# Reading the interface between a minibinder and a lysozyme inhibitor domain

The target, a C-type lysozyme inhibitor domain-containing protein from Phormidesmis priestleyi: MFCLHLCHENTCSQGKAFVATFTQDKAKVTLLDTRQVLRMRQVRSGSGIQYVNAGYHLFSKGKEARIEINNKPAYENCVTP

The starting design, a 64-residue minibinder: MLEEMYKELAIPAQTILRKLVRRYGLERLERRARRIVREARRRGYTDPDQQFLFFARTAHRELN

Predicted structure:
């Protein structure tokens, strides 16, 4: 029942970070600088894994992730320790 | 086969695989892996994460 055992903290450029949890087709993402919570659905991607909610896109490949907001980079070079 | 795939998967896919193994067991998943991944390739999924996601949906459907 503690999210911390299933949560992935991503440390990004410029001191930004987010925490995410994943199910088979969804992600719950908490942006730590704004405290916004996003419930995102998985969408088809040519490479890696992508989740969307409105103008937010989360991209994950290997150990790295990034988030775009309205097609602009917002959280870059994110990695899970 | 699944252990080798795991090493190449993005973090969300690794999380999903661990949950599937916990739910269904490695043996049941492994017995289906080669066939389902071959089907993913026939459907045009060339990326390892996309092949895995197809496997995960298909295996869950067959075992659930």
């Amino acid at each position: 029942m503690f999210c911390l055992h299933l949560c992935h903290e991503n440390t990004c450029s410029q001191g930004k970070a987010f925490v995410a949890t994943f199910t088979q087709d969804k992600a719950k993402v908490t942006l730590l600088d704004t405290r916004q919570v996003l419930r995102m659905r998985q969408v088809r991607s040519g490479s890696g894994i992508q989740y969307v909610n409105a103008g937010y896109h989360l991209f994950s490949k290997g150990k790295e992730a990034r988030i775009e907001i309205n097609n602009k980079p917002a959280y870059e070079n994110c990695v899970t320790p | 086969m699944l252990e080798e795939m795991y090493k190449e998967l993005a973090i969300p896919a690794q999380t999903i695989l661990r949950k599937l193994v916990r739910r269904y067991g490695l043996e049941r998943l492994e017995r289906r892996a080669r066939r389902i991944v071959r089907e993913a390739r026939r459907r045009g999924y060339t990326d390892p994460d996309q092949q895995f996601l197809f496997f995960a949906r298909t295996a869950h459907r067959e075992l659930n």

The site combines hydrophobic target strand residues (Phe22, Ile49, Tyr51) with polar neighbours (His8, Ser60, Lys61). Around them lie target loops carrying Thr23 and Gln24, Arg44 through Gly48, and Gly62 and Lys63. The binder meets this surface mainly with helices 2 and 4 and nearby loops.

Every structure and effect on binding described here comes from computation, not experiment. Each mutant is built from and compared with the reference, the best design so far. Mutations always belong to the binder, and target residues are marked as such.

## 1. p.Ala10Tyr, p.Ala13Leu, p.Leu20Ala

Loop residue Ala10 rests against target Ile49, Ser60 and Lys61. In helix 2, Ala13 grazes target Ile49, and Leu20 grazes target Gln24. What follows from enlarging both alanines and trimming the leucine?

Prediction: The mutant scores far below the starting design and has no reliable binding pose. Crowding near target Ile49 may contribute.

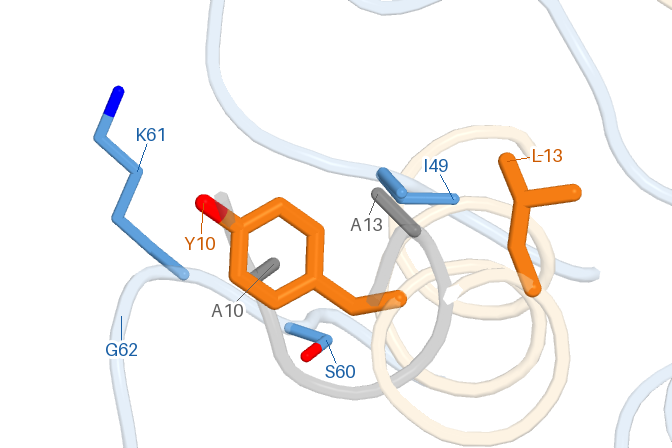
Mutations p.Ala10Tyr and p.Ala13Leu overlaid on the reference pose, with old side chains gray, new ones orange, and target Ile49, Ser60, Lys61 and Gly62 blue. Throughout, dashed lines are the polar contacts of just the one model drawn; the text follows the consensus of the predictions, so the two can differ.

## 2. p.Arg18Lys, p.Lys19Gly, p.Leu20Ile

Along helix 2, Arg18 brushes target His8, Lys19 hydrogen-bonds to the backbone of target Phe22, and Leu20 skims target Gln24. How much do these side chains matter?

Prediction: The combination is predicted to be neutral, and the reference stays. Lys18 and Gly19 make no lasting contact, and Ile20 remains peripheral. Thr15 gains packing against target Phe22, while Ala10 loses target Ile49. The Lys19 hydrogen bond appears dispensable.

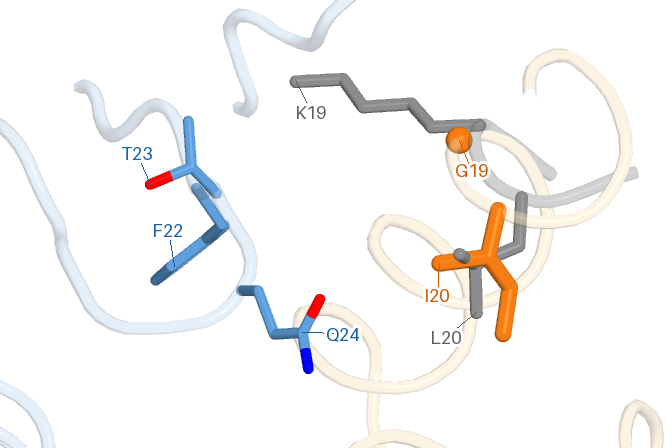
Mutations p.Lys19Gly and p.Leu20Ile beside target Phe22, Thr23 and Gln24.

## 3. p.Arg18Glu, p.Lys19Ile, p.His60Asp

Arg18 lies at the edge of target His8, Lys19 bonds to target Phe22, and His60 in helix 4 leans on target Gln24. What if two acids and a hydrophobic residue replace them?

Prediction: Predicted affinity increases greatly, and this mutant becomes the reference. Glu18 lies against target Cys3, Leu4 and His5, hydrogen-bonding to that histidine's backbone and side chain. Ile19 takes over from Ile16 against target Thr23, while Asp60 only grazes target Gln24. Glu3 and Tyr6 now reach target Phe2, and Ile11 reaches target Thr80.

The added packing may help, as may shedding positive charge near a site bearing lysines, but no mutation can be credited alone.

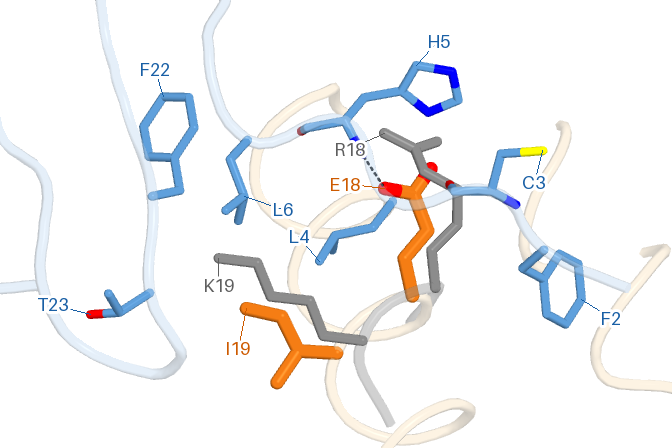
Mutations p.Arg18Glu and p.Lys19Ile with target Phe2 through Leu6, Phe22 and Thr23.

## 4. p.Thr15Trp, p.Leu20Thr, p.Asp49Ser

Thr15 in helix 2 hydrogen-bonds to target His8 and touches target Phe22, while Leu20 skims target Gln24. Asp49 in helix 4 meets target Gly48 and Ile49 and forms a salt bridge with target Lys61. How do a large ring and two small hydroxyl side chains fare?

Prediction: They score far below the reference, with no dependable pose. Tryptophan may overfill its space, and serine cannot keep the salt bridge.

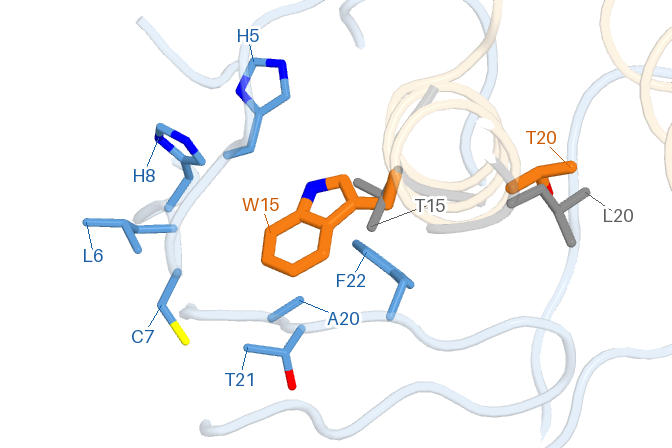
Mutations p.Thr15Trp and p.Leu20Thr with target His5 through His8 and Ala20 through Phe22.

## 5. p.Tyr6Arg, p.Thr15Asp, p.Asp47Ser

Tyr6 in helix 1 contacts target Phe2, and Thr15 meets target His8 and Phe22. Loop residue Asp47 hydrogen-bonds to target Ser47 and Gly48 and pairs with target Lys61. What does changing the charge at each position do?

Prediction: Predicted affinity decreases sharply, and the binder's placement is uncertain. Plausible costs include a lost salt bridge and a carboxylate pressed against an aromatic ring.

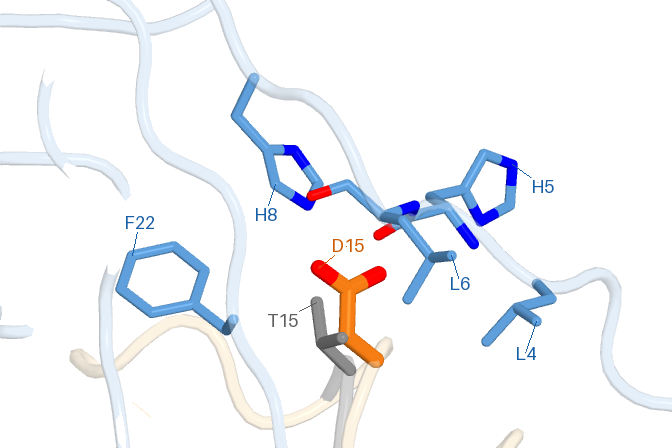
Mutation p.Thr15Asp overlaid on the reference pose near target Leu6, His8 and Phe22.

## 6. p.Glu18Asp, p.Asp49Glu, p.Asp60Glu

Glu18 engages target Cys3 through His5, Asp49 meets target Gly48, Ile49 and Lys61, and Asp60 hardly reaches target Gln24. Does length matter when charge is unchanged?

Prediction: The mutant scores above the reference and replaces it. Glu49 lies against target Gly48, Ile49 and Lys61 and hydrogen-bonds to the backbone of target Gly62, while Glu60 bonds to target Gln24. Lys7 gains a backbone hydrogen bond to target Lys63, Ala10 meets target Gly62, and Ile11 meets target Phe22.

Asp18 has no steady partner, Glu3 leaves target Phe2, and hydrogen bonds from Ile11 to target Gly62 and Thr15 to target His8 disappear. Longer reach from helix 4 may outweigh these losses, and the Glu18 contacts seem nonessential.

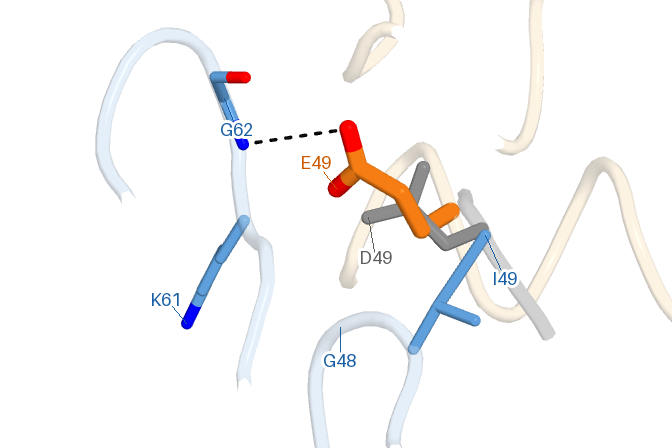
Mutation p.Asp49Glu among target Gly48, Ile49, Lys61 and Gly62.

## 7. p.Ala10Gly, p.Ile19Ala, p.Leu53Phe

Ala10 sits against target Ser60 through Gly62, Ile19 covers target Thr23 and Gln24, and Leu53 in helix 4 rests on target Ile49. What happens when the first two shrink and the third grows?

Prediction: The set is predicted to be strongly deleterious, and no trustworthy pose emerges. Glycine may loosen the loop, alanine offers less packing surface, and phenylalanine may fit poorly.

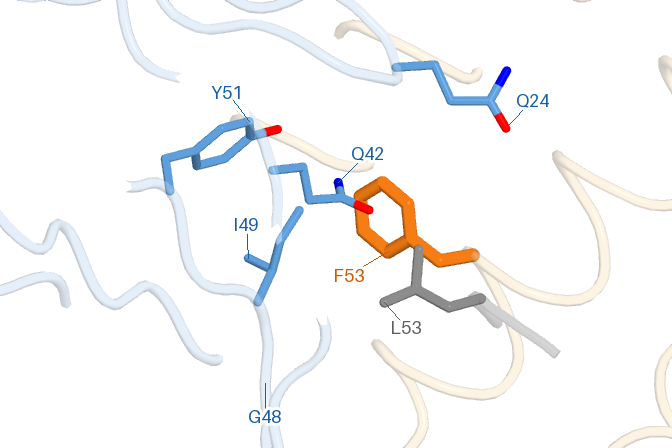
Mutation p.Leu53Phe near target Gln42, Ile49 and Tyr51.

## 8. p.Thr15Asp, p.Asp47Asn, p.Leu53Met

Thr15 touches target Phe22, Asp47 pairs with target Lys61, and Leu53 contacts target Ile49. Can a negative charge move from position 47 to 15 while position 53 becomes more flexible?

Prediction: The mutant scores far below the reference and cannot be placed reliably. As in mutant 5, charge beside target Phe22 and the missing salt bridge are suspects whose effects cannot be separated.

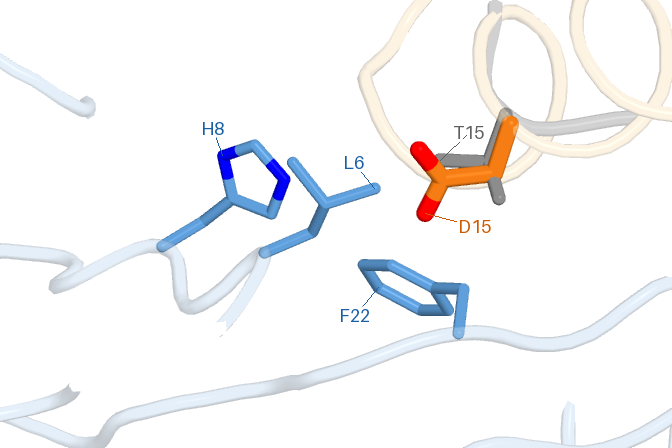
Mutation p.Thr15Asp superimposed on the reference pose, with target Leu6, His8 and Phe22.

## 9. p.Ala10Gln, p.Ile11Gln, p.Ala13Val

Ala10 adjoins target Ser60 through Gly62, Ile11 in helix 2 nestles against target His8, Phe22 and Thr80, and Ala13 grazes target Ile49. Does this patch suit two amides and a valine?

Prediction: Predicted affinity decreases steeply. The binder adopts a different pose in which none of the new residues keeps a target contact. Long polar side chains probably match this compact, partly hydrophobic patch poorly.

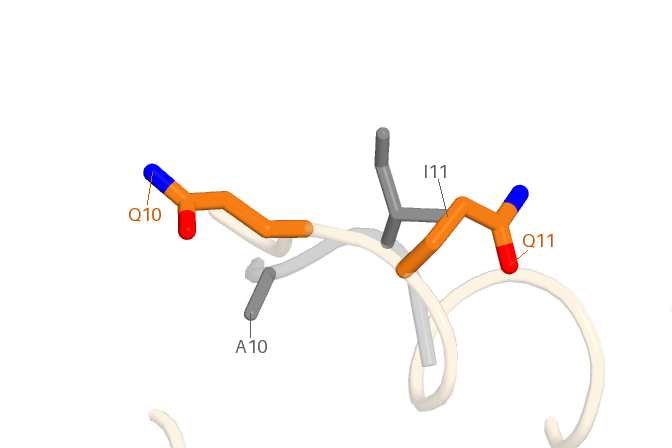
Mutations p.Ile11Gln and p.Ala10Gln with the reference overlaid on the new pose and no target residue close enough to draw.

## 10. p.Ala10Ser, p.Ile16Leu, p.Glu49Asp

Ala10 and Glu49 both contact target Lys61 and Gly62, while Ile16 in helix 2 leans on target Gln24. What do three conservative replacements bring?

Prediction: Together they are predicted to be highly deleterious. Ser10 retains only target Lys61, Leu16 still meets target Gln24, and Asp49 keeps only target Gly48 and Ile49. Thinner contact around target Gly62 may be responsible, although earlier references accommodate Asp49.

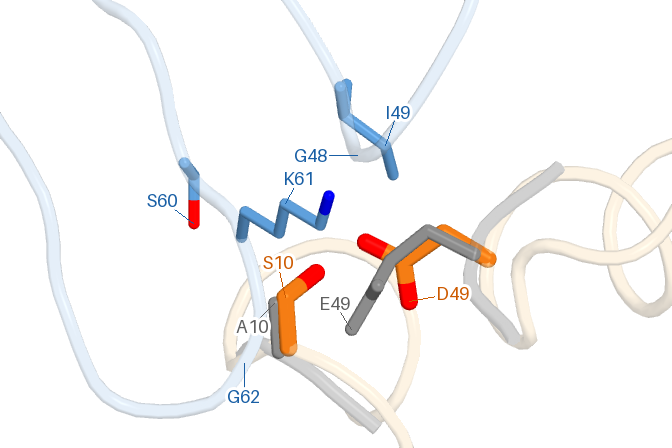
Mutations p.Glu49Asp and p.Ala10Ser beside target Gly48, Ile49 and Ser60 through Gly62.

## 11. p.Pro12Phe, p.Asp47Tyr, p.Leu53Tyr

Pro12, early in helix 2, sits among target Phe22, Ile49, Tyr51 and Ser60. Asp47 pairs with target Lys61, and Leu53 touches target Ile49. How does the site receive three aromatic rings?

Prediction: This mutant scores far below the reference, without a credible pose. The rings may be too bulky, and tyrosine lacks the charge for a salt bridge.

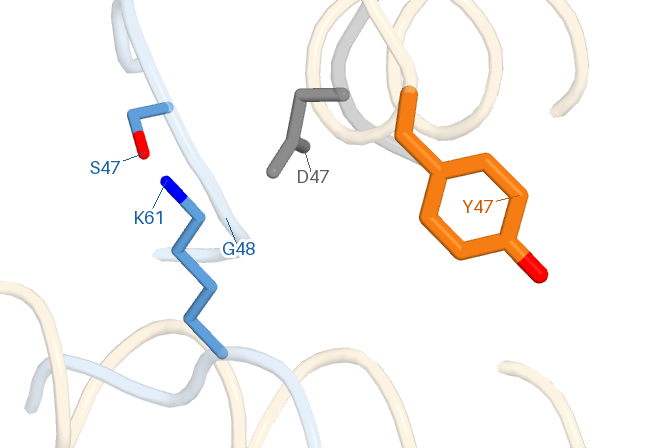
Mutation p.Asp47Tyr overlaid on the reference pose beside target Ser47, Gly48 and Lys61.

## 12. p.Leu20Ile, p.Asp47Glu, p.Gln50His

Leu20 brushes target Gln24, and Asp47 engages target Ser47, Gly48 and Lys61. Gln50 in helix 4 hydrogen-bonds to the backbone of target Ser45 and Gly48. What comes of reshaping all three?

Prediction: Predicted affinity decreases greatly, and the pose is unresolved. Since glutamate preserves the charge, the geometry of hydrogen bonds to the target loop may be what suffers.

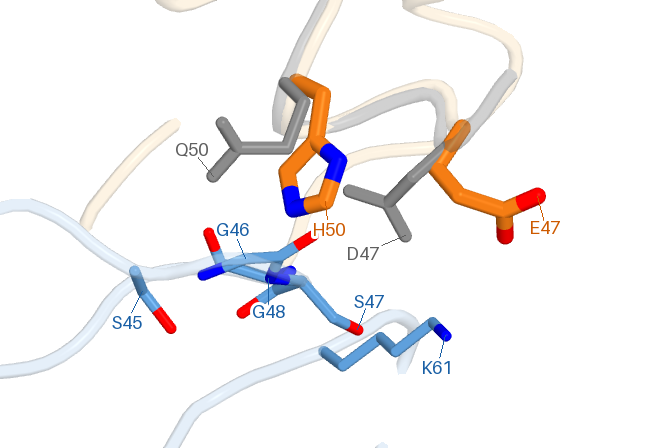
Mutations p.Gln50His and p.Asp47Glu overlaid on the reference pose along target Ser45 through Gly48 and Lys61.

## 13. p.Leu9Tyr, p.Ile11Val, p.Glu49Gln

The backbone of loop residue Leu9 bonds to target Lys63. Ile11 contacts target His8, Phe22 and Thr80, and Glu49 lies against target Lys61. What is the effect of adding a ring, removing a methyl group and neutralizing an acid?

Prediction: The combination is predicted to be severely deleterious, leaving no well-defined pose. Reduced hydrophobic packing and lost attraction to target Lys61 are possible causes.

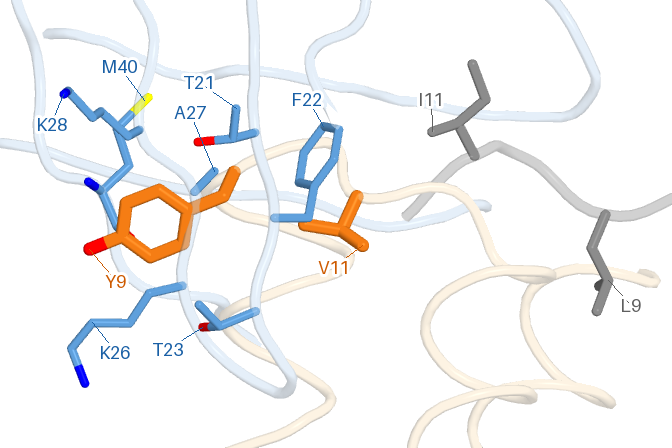
Mutations p.Ile11Val and p.Leu9Tyr overlaid on the reference pose, with target residues including Thr21, Phe22 and Thr23.

## 14. p.Glu8Lys, p.Glu49Arg, p.Leu53Met

Glu8 in helix 1 skims target Gly62 and Lys63, Glu49 adjoins target Lys61, and Leu53 meets target Ile49. How do two charge reversals and a methionine compare?

Prediction: They score far below the reference, and the binding arrangement is uncertain. Repulsion from the target lysines is a reasonable inference.

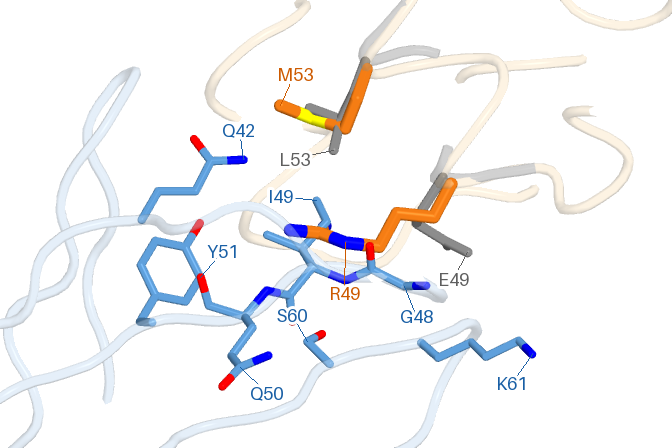
Mutations p.Glu49Arg and p.Leu53Met overlaid on the reference pose near target Gly48, Ile49 and Lys61.

## 15. p.Ile11Val, p.Ala13Ser, p.Glu60Arg

Ile11 rests against target His8, Phe22 and Thr80, Ala13 brushes target Ile49, and Glu60 hydrogen-bonds to target Gln24. What if they become smaller, polar and positive, respectively?

Prediction: Predicted affinity decreases sharply, with no dependable pose. Valine may underfill its space, as in mutant 13, but there are no reliable contacts to settle the cause.

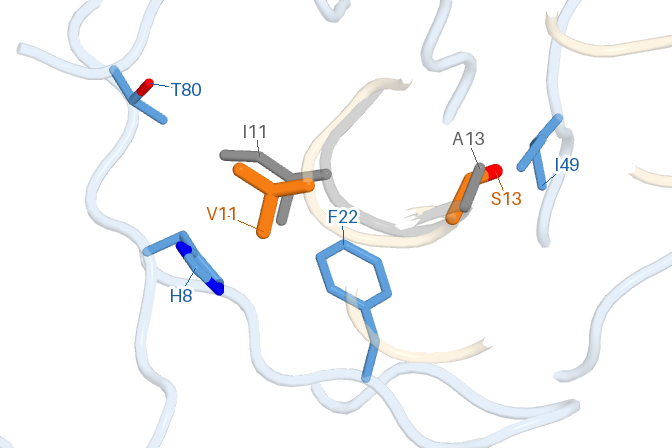
Mutations p.Ile11Val and p.Ala13Ser overlaid on the reference pose with target His8, Phe22, Ile49 and Thr80.

## 16. p.Glu8Ala, p.Ile16Leu, p.Arg23Gln

Glu8 lightly touches target Gly62 and Lys63. From helix 2, Ile16 leans on target Gln24 and Arg23 hydrogen-bonds to it. How sensitive is the interface to these positions?

Prediction: The mutant scores far below the reference, and its pose shifts. Ala8 and Gln23 lack steady partners, and Leu16 only grazes target Cys3. Lys7, Ala10 and Pro12 lose target Lys63, Ser60 and Ile49, respectively. Contacts around target Gln24 may help orient the whole binder.

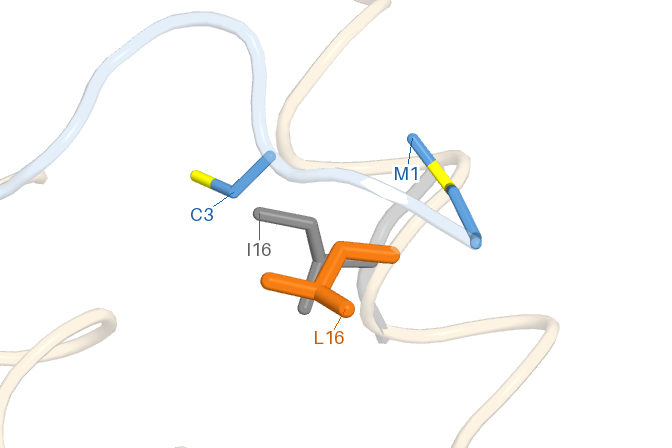
Mutation p.Ile16Leu near target Met1 and Cys3, with the reference overlaid on the new pose.

## 17. p.Ala10Trp, p.Ile16His, p.Arg57Trp

Ala10 contacts target Ser60 through Gly62, and Ile16 meets target Gln24. Arg57 in helix 4 sits near the similarly charged target Arg44. What do aromatic side chains do here?

Prediction: They are predicted to be strongly deleterious, and no convincing pose appears. Any relief of repulsion may be outweighed by crowding at position 10.

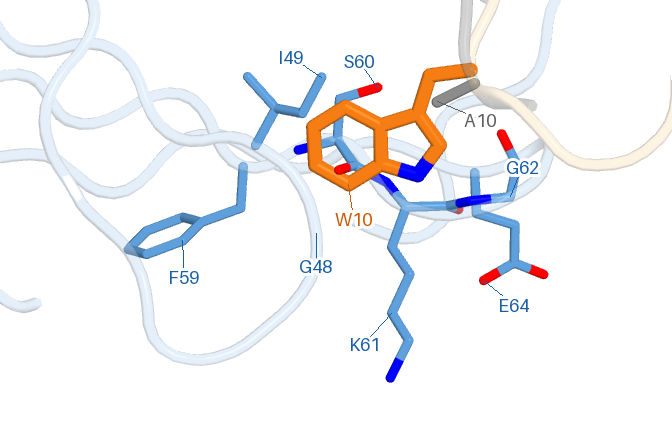
Mutation p.Ala10Trp overlaid on the reference pose beside target Ile49 and Phe59 through Gly62.

## 18. p.Glu8Asp, p.Ala10Val, p.Arg57Met

Glu8 skims target Gly62 and Lys63, Ala10 adjoins target Ser60 through Gly62, and Arg57 lies near target Arg44. What about a shorter acid, a branched residue and an uncharged chain?

Prediction: Predicted affinity decreases greatly, and the binder sits differently. Asp8 has no stable contact, Val10 brushes target Arg39, and Met57 grazes target Cys7. Even valine may be too large for the original fit.

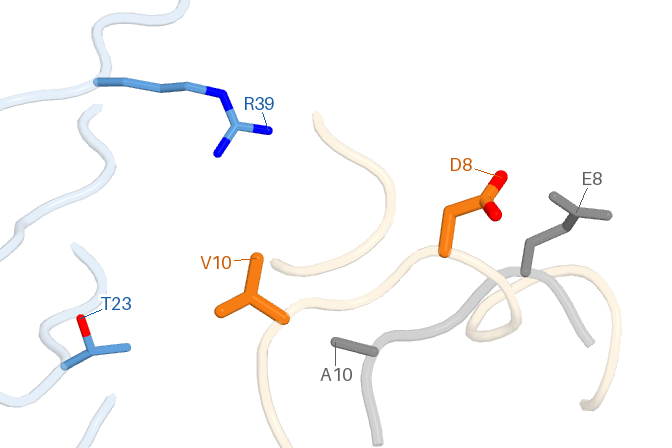
Mutations p.Ala10Val and p.Glu8Asp with target Thr23 and Arg39, the reference overlaid on the new pose.

## What this target wants from a binder

The best design is mutant 6, which scores far above the start and has a confidently predicted interface. Its net mutations are p.Arg18Asp, p.Lys19Ile, p.Asp49Glu and p.His60Glu.

Its sequence: MLEEMYKELAIPAQTILDILVRRYGLERLERRARRIVREARRRGYTDPEQQFLFFARTAERELN

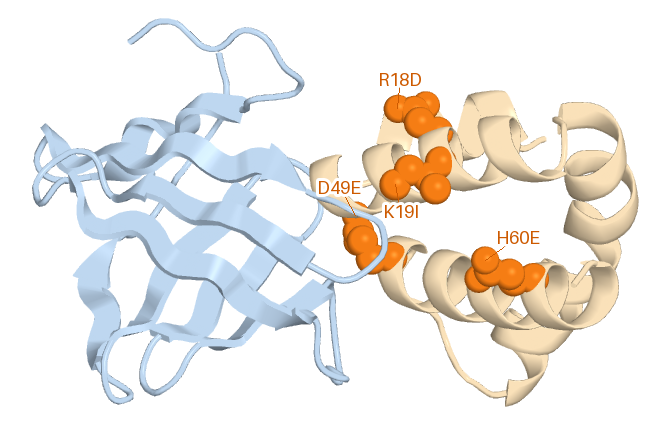
The whole final complex, with the target pale blue, the binder pale orange and side chains that differ from the start as orange spheres.

Because every mutant combines three mutations, preferences at single positions remain inferences. The predictions favor a compact nonpolar centre: Ala10 against target Ser60 through Gly62, Ile11 against target Phe22, and Pro12 among target Phe22, Ile49 and Tyr51. Small, uncharged Thr15 and aliphatic Ile16, Ile19 and Leu53 extend that packing.

Around this centre, they favor polar side chains of suitable reach: Asp47 and Glu49 beside target Lys61, Gln50 along the backbone of target Ser45 through Gly48, and Arg23 and Glu60 at target Gln24. Binder positions 18 to 20 appear more tolerant of change.

The predictions argue against replacing Ala10, shortening Ile11 or making it polar, putting aromatic bulk at binder positions 12, 15 or 53, placing an acid at position 15, and removing the negative charges at positions 47 and 49.